# A nanobody against a flavin reductase-like protein

The starting design is a 125-residue nanobody (VHH) that sits against a flavin reductase-like domain-containing protein from candidate-phyla bacteria. Its CDR3 loop runs along a target strand, while CDR2 reaches from that sheet to a neighbouring helix. Every structure and outcome here is computed, and none is measured.

Target sequence: MKKTSDIGKYYYCFPQTVAMIGVQKNIMPAAWHTPISADPALYGVLISPKRYTYELLMKENGFTVCFLDVNYAPLCAQTGSTSGRIVDKMKTFNITYTRAEKVNGPILENSYAAYECEKFDVQEYGDHFLFVGKIVLLHFQEGIVDNDRLTDEKKIAPMLYFGKDRYITTDPHRLKIYKRSFN

Starting design: DVQLVESGGGLVNPGGSLRLSCAASGRPVSSVIMGWFRQAPGKEREFVVAIFRRGHILDAVSLEGRFTISRDNAKNTVYLQINSLRPEDTAVYYCASTDPKNGNGVRLNGGFDYWGQGTLVTVSS

Structure prediction before any mutation:
Amino acid sequence: MKKTSDIGKYYYCFPQTVAMIGVQKNIMPAAWHTPISADPALYGVLISPKRYTYELLMKENGFTVCFLDVNYAPLCAQTGSTSGRIVDKMKTFNITYTRAEKVNGPILENSYAAYECEKFDVQEYGDHFLFVGKIVLLHFQEGIVDNDRLTDEKKIAPMLYFGKDRYITTDPHRLKIYKRSFN
Amino acid sequence: DVQLVESGGGLVNPGGSLRLSCAASGRPVSSVIMGWFRQAPGKEREFVVAIFRRGHILDAVSLEGRFTISRDNAKNTVYLQINSLRPEDTAVYYCASTDPKNGNGVRLNGGFDYWGQGTLVTVSS
Repeated sequence: MKKTSDIGKYYYCFPQTVAMIGVQKNIMPAAWHTPISADPALYGVLISPKRYTYELLMKENGFTVCFLDVNYAPLCAQTGSTSGRIVDKMKTFNITYTRAEKVNGPILENSYAAYECEKFDVQEYGDHFLFVGKIVLLHFQEGIVDNDRLTDEKKIAPMLYFGKDRYITTDPHRLKIYKRSFN
Repeated sequence: DVQLVESGGGLVNPGGSLRLSCAASGRPVSSVIMGWFRQAPGKEREFVVAIFRRGHILDAVSLEGRFTISRDNAKNTVYLQINSLRPEDTAVYYCASTDPKNGNGVRLNGGFDYWGQGTLVTVSS
């Protein structure tokens, strides 16, 4: 195993699920997001203050997090390379959406899952802000999850980002299950 | 050792303006997050506005930009400018600050480490 103190683009070393972060009529792709807590249900997204989405998030009471199939990678590239300050992304890229119920943001119609998040905590970390939201509503396509909210891995192809405009997905034929025992 | 003292509250007419002050001691106001909260009679304390260490400002959307935070580092003081005052703005206004060891964030439901005693703003009818 090699090592270096030249940190560089360390965040290219592992795949990240891409989410579309929505506020008002704007969306932005983000690879830097994570569950924060199960109870209360908290979700975090990291946004650079250079982005229009940051300005909206600093003013709005919440945001949406939408998850799209890997086949929507062109939309991710298009929306990530333009600013909603200048461009009406929804009209320009022919994006179909509905308005979220609990927060001021879009739910993209092609999402296999989406969260509506009310802002809970905002923290500054270096050149990004962590926006933590309390998940107040879940959206998911019918038949994608069972009663335990387990995703059917055969019915989604999650968008994973590897940096430098590279996108990949999962292979459900390589699913492995190892039951844990808590005796 | 950190102390926050609010001042500038009082009785004002609707449509008027008021500037609240928060004099801080124990730490530079530029080294912490400073915020304003308010509590109307019979209501929960609510977030108004905060200023991060590097000057980023987080506003409450329900207040429609009528509330402006500013900071005077030389006087170690934070201000809240309240414009277009309405009767529903009647509340006790609290200044608050974070402890840097507990992170660099704003919890919108309150969760600041240090609090002032509050100053009452009453908007007459």

Numbering is sequential along each chain, not an antibody scheme. In CDR3, the backbones of Asn104, Val106 and Leu108 hydrogen-bond to those of target Glu124, Val122 and Phe120. In CDR2, Phe52, His56 and Leu58 cover a largely nonpolar patch that includes target Pro49, Met58, Val122 and Phe129. Binder Arg54 forms a salt bridge with target Glu124.

Each step makes replacements in the running best binder, initially the starting design.

## CDR3 and the target strand

After the Phe112Leu replacement, does predicted binding go down?

Result: No, it goes up, and Leu112 is carried forward. Neither side chain at this CDR3 position contacts the target steadily, and binder Phe52 loses its contact with target Val122. The contacts do not explain the gain.

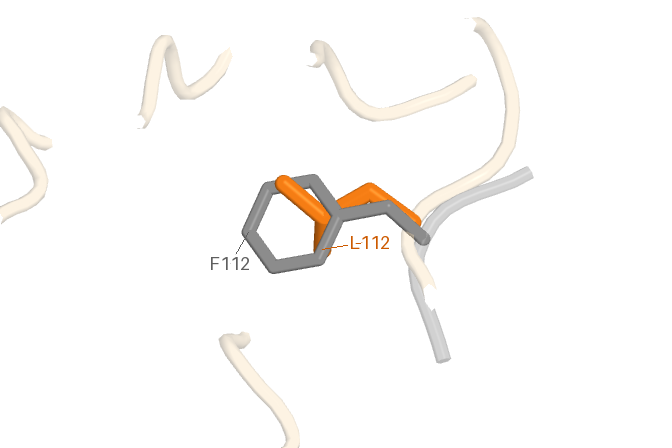
Phe112Leu, with the old side chain gray and the new one orange; target residues, blue in close-ups, are too distant to appear. Here and below, any dashes link polar atoms that lie close in one sampled model; the text goes by what most predictions agree on, which may be fewer bonds.

Is the Gly105Asn variant likely to gain or lose affinity?

Result: It is predicted to lose a great deal and is dropped. The backbone of binder Gly105 hydrogen-bonds to target Gln123, whereas the variant cannot be placed reliably. In this design, the loop may depend on glycine's small size or flexibility.

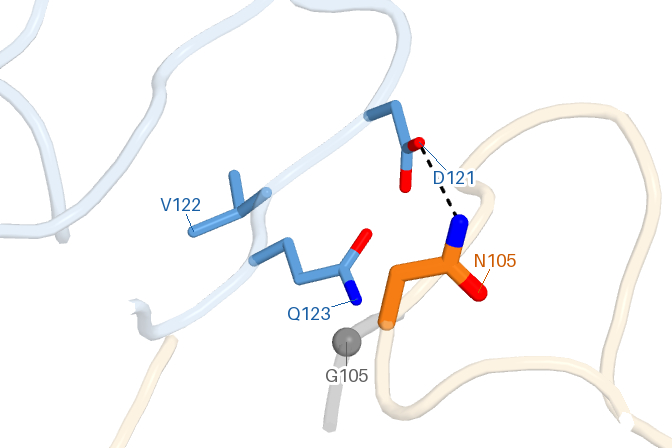
Gly105Asn beside target Asp121, Val122 and Gln123.

Where does Arg107Leu land relative to the running best?

Result: Far below it in predicted binding, so Arg107 stays. The arginine only grazes target Phe120 and Asp121, yet leucine leaves the docking uncertain. A positive charge near that aspartate may matter despite the light contact.

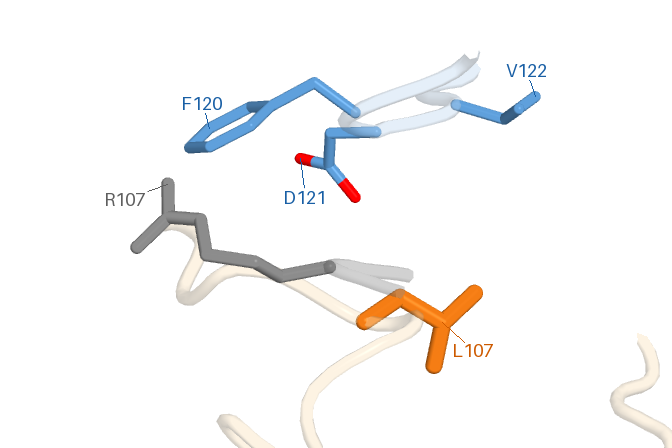
Arg107Leu beside target Phe120, Asp121 and Val122.

Does Leu108Met lower predicted binding?

Result: No, it stays about level, and the replacement is not kept. Methionine preserves leucine's contact with target Lys119 and its backbone bond to target Phe120. Both it and binder Arg107 now rest against that phenylalanine, without clear benefit.

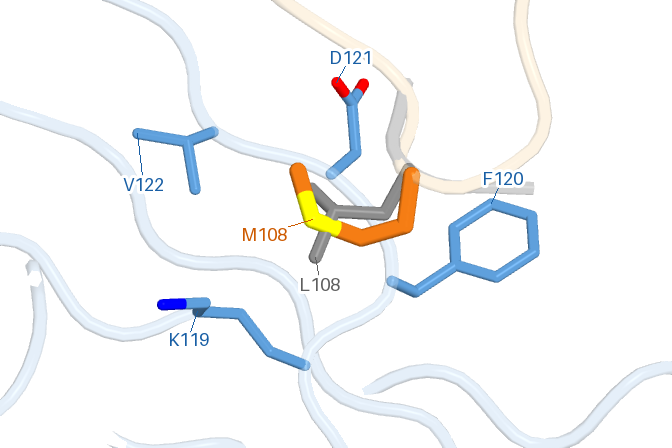
Leu108Met beside target Lys119, Phe120, Asp121 and Val122.

## The helix and the strand edge

Is Asp59Ser, in CDR2, likely to gain or lose affinity?

Result: Neither; predicted affinity roughly holds, and the running best stands. Both residues bond to target Met58 from backbone to backbone, which plausibly leaves the side chain free to vary. Binder framework residue Val61 stops leaning on target Lys59.

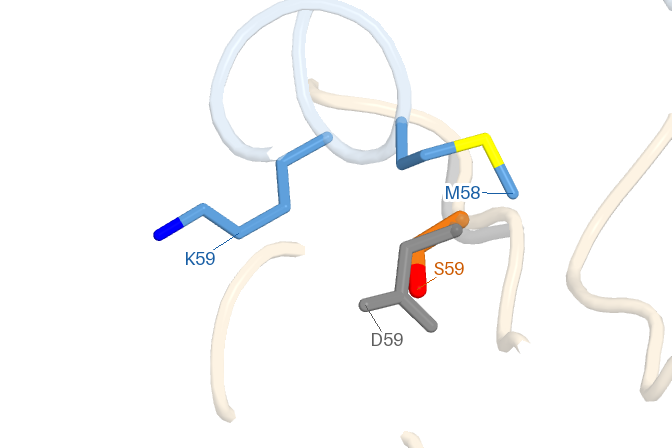
Asp59Ser beside target Met58 and Lys59.

Where does a variant combining Phe52Arg, Gly103Asp and Val106Leu land?

Result: It is predicted far below the running best and is discarded. Beforehand, binder Phe52 lies against target Met58, Glu124 and Phe129, binder Gly103 brushes target Gln123, and binder Val106 pairs with target Val122. Afterwards, no dependable arrangement emerges. Burying arginine in a largely nonpolar patch could be costly, but this step cannot separate the replacements.

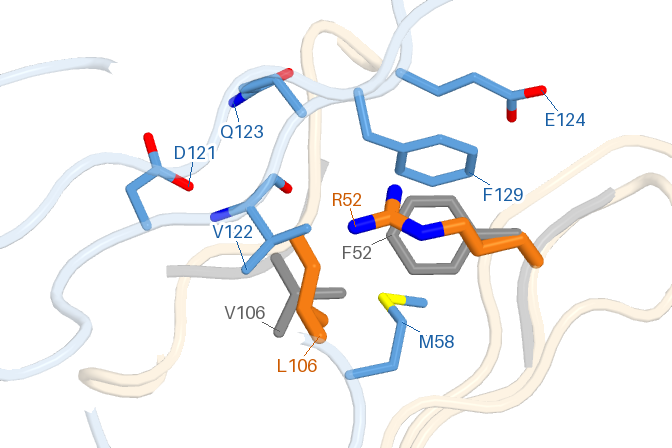
Phe52Arg and Val106Leu, laid onto the earlier design's pose, near target Met58, Val122, Glu124 and Phe129.

After Gly105Asp, does predicted binding go down?

Result: Yes, sharply, so glycine stays. The complex in which it bonds to target Gln123 gives way to an uncertain one. Aspartate may restrict the loop, and it would bring a negative charge near target Asp121.

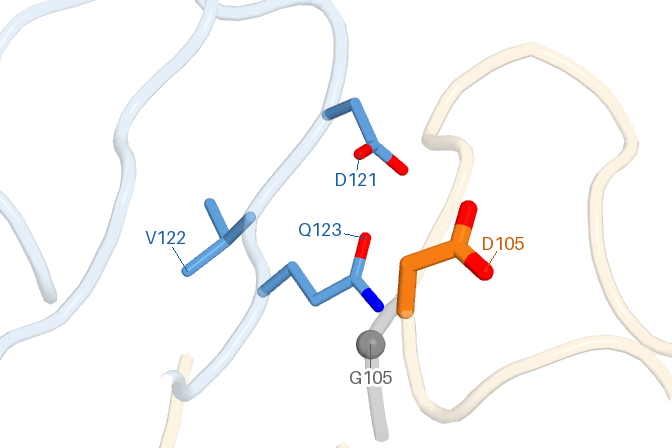
Gly105Asp beside target Asp121, Val122 and Gln123.

Is Asn104Ser likely to gain or lose affinity?

Result: It is expected to lose affinity and is set aside. Binder Asn104 hydrogen-bonds to target Gln123 through its backbone, and to target Glu124 through both backbone and side chain. The serine variant has no trustworthy placement, perhaps because a shorter side chain supports this part of CDR3 less well.

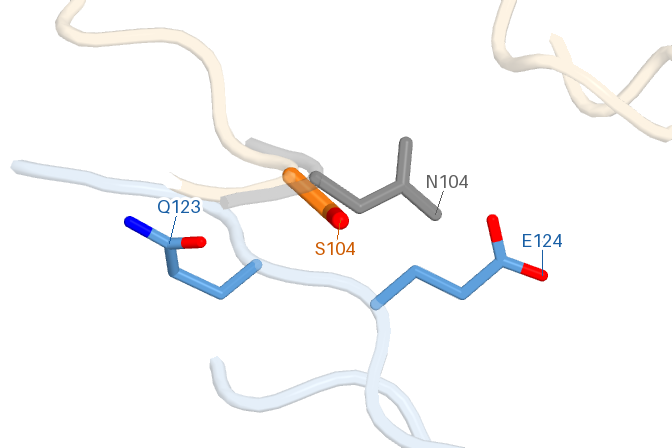
Asn104Ser beside target Gln123 and Glu124.

Where does Gly105Trp land relative to the running best?

Result: Far below it in the prediction, and it is not kept. Glycine lies close enough to bond with target Gln123, while tryptophan leaves the binding mode unresolved. Its bulky ring probably fits poorly against the strand.

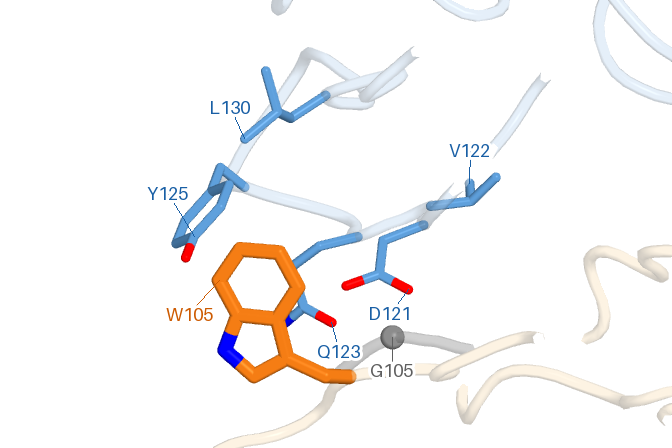
Gly105Trp among target Asp121, Val122, Gln123, Tyr125 and Leu130.

Does Val106Leu alone lower predicted binding?

Result: Yes, greatly, so Val106 stays. Valine pairs with the backbone of target Val122, but the leucine variant cannot be positioned with confidence. Valine branches next to the backbone and favors an extended strand, which may sustain that pairing. This replacement could by itself account for the earlier combined loss, though that does not clear its companions.

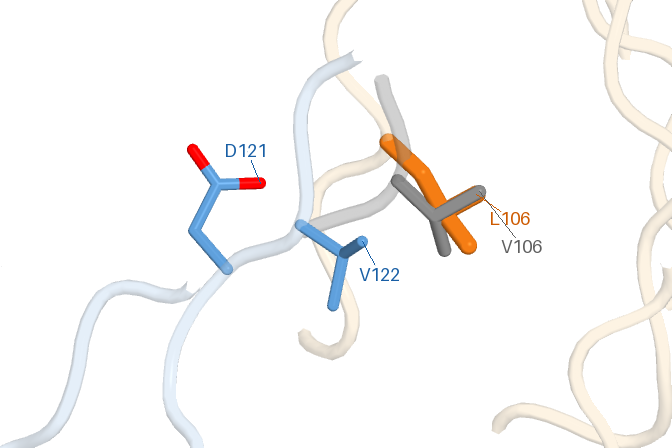
Val106Leu beside target Asp121 and Val122.

Is Leu58Gln, in CDR2, likely to gain or lose affinity?

Result: A large loss is predicted, and leucine remains. Binder Leu58 nestles against target Met58 and Val122, whereas glutamine yields no convincing complex. A polar amide probably suits these greasy neighbours poorly.

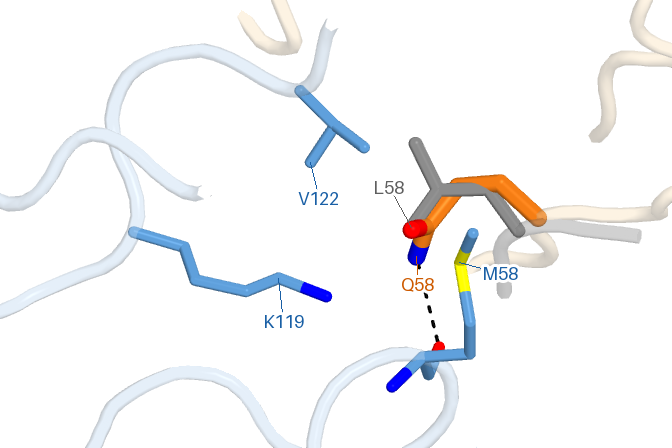
Leu58Gln beside target Met58, Lys119 and Val122.

Where does Asn104Asp land relative to the running best?

Result: On par in predicted binding, so Asn104 stays. Aspartate keeps the backbone pairing with target Glu124 but loses the side-chain bond to it and the bond to target Gln123. Binder Phe52 regains contact with target Val122. Taken with serine's result, this suggests that the shape shared by asparagine and aspartate matters more than the lost bonds.

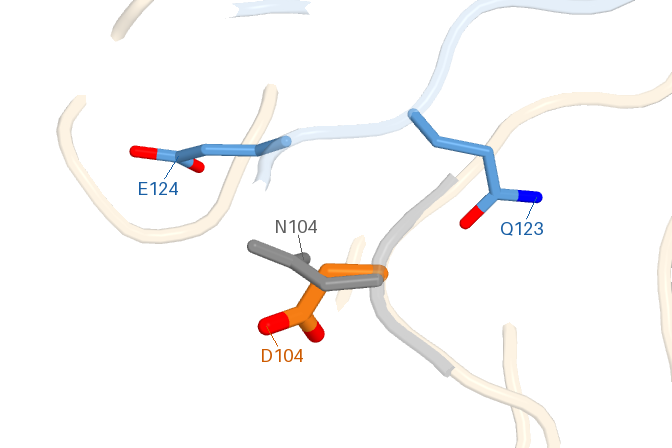
Asn104Asp beside target Gln123 and Glu124.

## Across the CDR2 and CDR3 surface

After Asp59Ser, Leu108Met and Asn109Ser together, does predicted binding go down?

Result: No, it goes up, and all three enter the running best. Binder Ser59 keeps the backbone bond to target Met58, and binder Met108 adds side-chain contact with target Phe120. Binder Ser109 gives up asparagine's faint touch on that ring-bearing residue. Elsewhere, binder Arg107 settles against target Phe120 and Asp121, while binder Val61 no longer leans on target Lys59. The first two replacements are neutral singly, so the gain may come from Asn109Ser or from the combination.

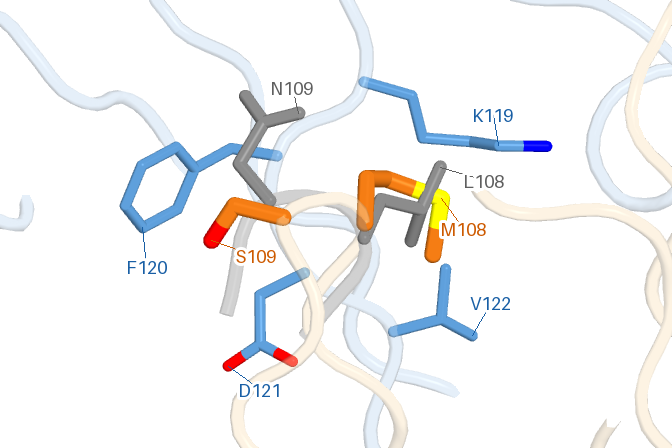
Leu108Met and Asn109Ser beside target Lys119, Phe120, Asp121 and Val122.

Is Phe52Trp likely to gain or lose affinity?

Result: It is predicted to lose affinity, so Phe52 stays. Tryptophan retains the contacts with target Met58, Glu124 and Phe129 and also reaches target Val122. The contacts alone do not explain the loss, though the larger ring may strain the fit.

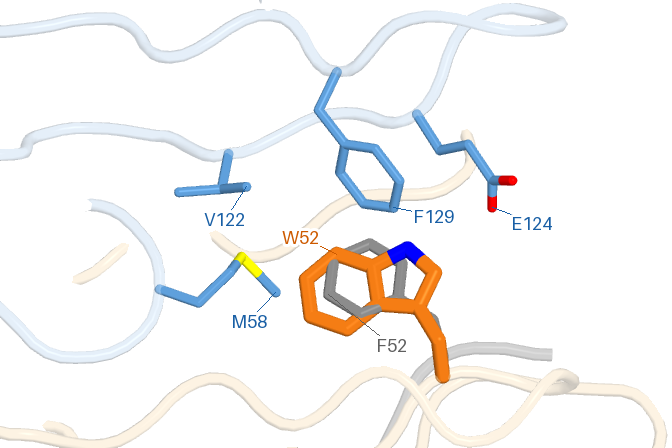
Phe52Trp among target Met58, Val122, Glu124 and Phe129.

Where does Thr98Lys land relative to the running best?

Result: Above it in predicted binding, and Lys98 is carried forward. Neither residue, at the start of CDR3, touches the target consistently. Contacts offer no explanation, and the effect may be indirect.

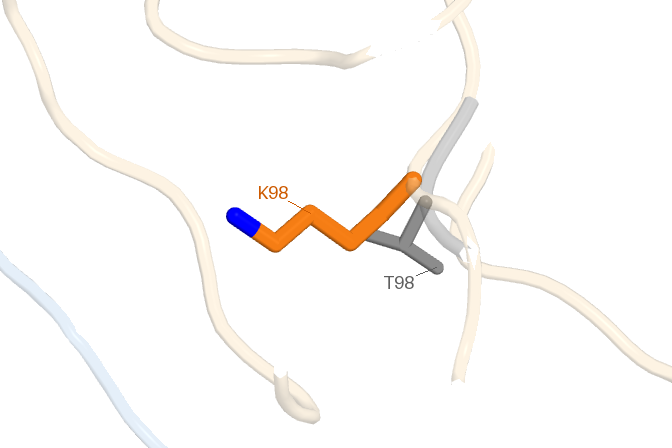
Thr98Lys, with no target residue near enough to draw.

Do Arg54Gln, Ile57Leu and Met108Ile together lower predicted binding?

Result: Yes, steeply, and none is kept. Binder Arg54 has a salt bridge with target Glu124 and a hydrogen bond to the backbone of target Gly126. Glutamine only skims that glutamate, and binder Phe52 loses contact with it. Binder Leu57 brushes target Met58 as isoleucine does, and binder Ile108 keeps methionine's contacts with target Lys119 and Phe120. The lost charge pair is a plausible cause, but it is not tested alone.

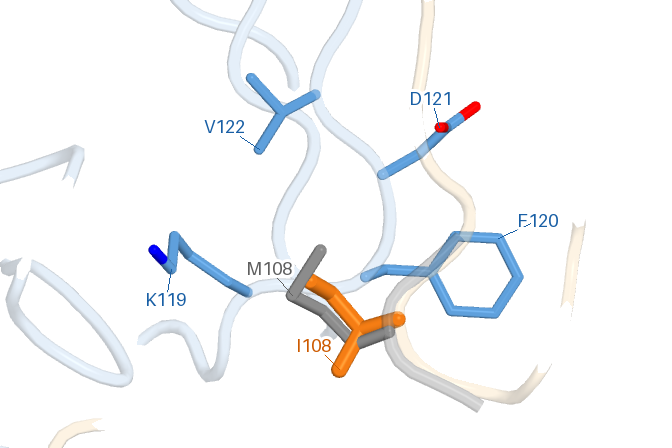
Met108Ile beside target Lys119, Phe120, Asp121 and Val122.

Is Gly105Asn, made on the present running best, likely to gain or lose affinity?

Result: Neither; predicted affinity roughly holds, and Gly105 stays. Asparagine trades glycine's backbone bond to target Gln123 for a hydrogen bond to target Asp121, and lies against both residues. The contrast with its earlier large loss suggests that the intervening replacements make this position more tolerant.

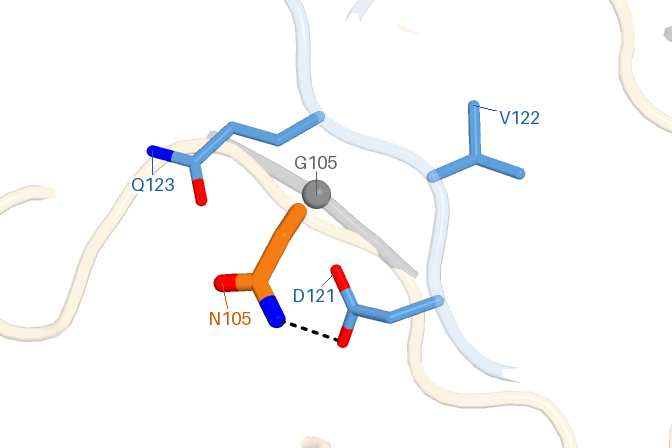
Gly105Asn near target Asp121, Val122 and Gln123.

## The whole interface

The overall best design carries Asp59Ser, Thr98Lys, Leu108Met, Asn109Ser and Phe112Leu. It is predicted to bind far better than the start, with moderate confidence in the modelled interface.

Final design: DVQLVESGGGLVNPGGSLRLSCAASGRPVSSVIMGWFRQAPGKEREFVVAIFRRGHILSAVSLEGRFTISRDNAKNTVYLQINSLRPEDTAVYYCASKDPKNGNGVRMSGGLDYWGQGTLVTVSS

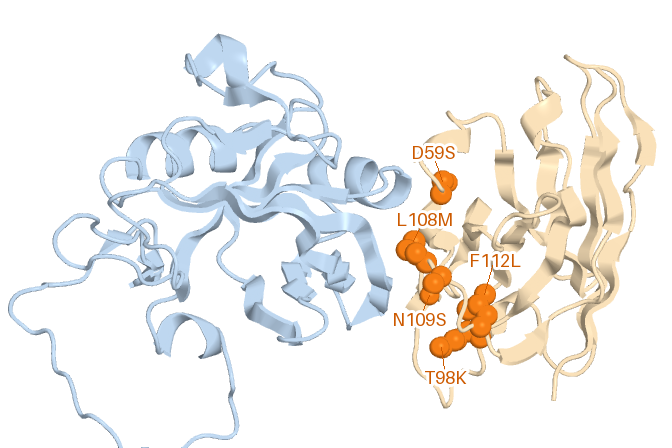
The final complex, with the target pale blue, the binder pale orange and side chains that differ from the start as orange spheres.

In CDR2, the predictions favor nonpolar cover for target Met58, Val122 and Phe129: phenylalanine rather than tryptophan at binder position 52, and leucine rather than glutamine at 58. Alongside, binder His56 hydrogen-bonds to target Tyr54, and binder Arg54 supplies a positive charge for target Glu124 that appears worth keeping. Binder position 59 bonds through its backbone and accepts aspartate or serine.

In CDR3, they favor backbone pairing with the target strand from Phe120 to Glu124. On the binder, that means asparagine or aspartate at 104, glycine at 105, valine at 106 and leucine or methionine at 108. Binder Arg107 adds a salt bridge to target Asp121 in the final model. Lys98 and Leu112 in the binder are also favored, despite lacking steady target contact.

The predictions argue against serine at binder position 104, aspartate or tryptophan at 105, and leucine at 106 or 107. Asparagine at 105 is tolerated only in the later design, so a replacement is best judged together with the sequence around it.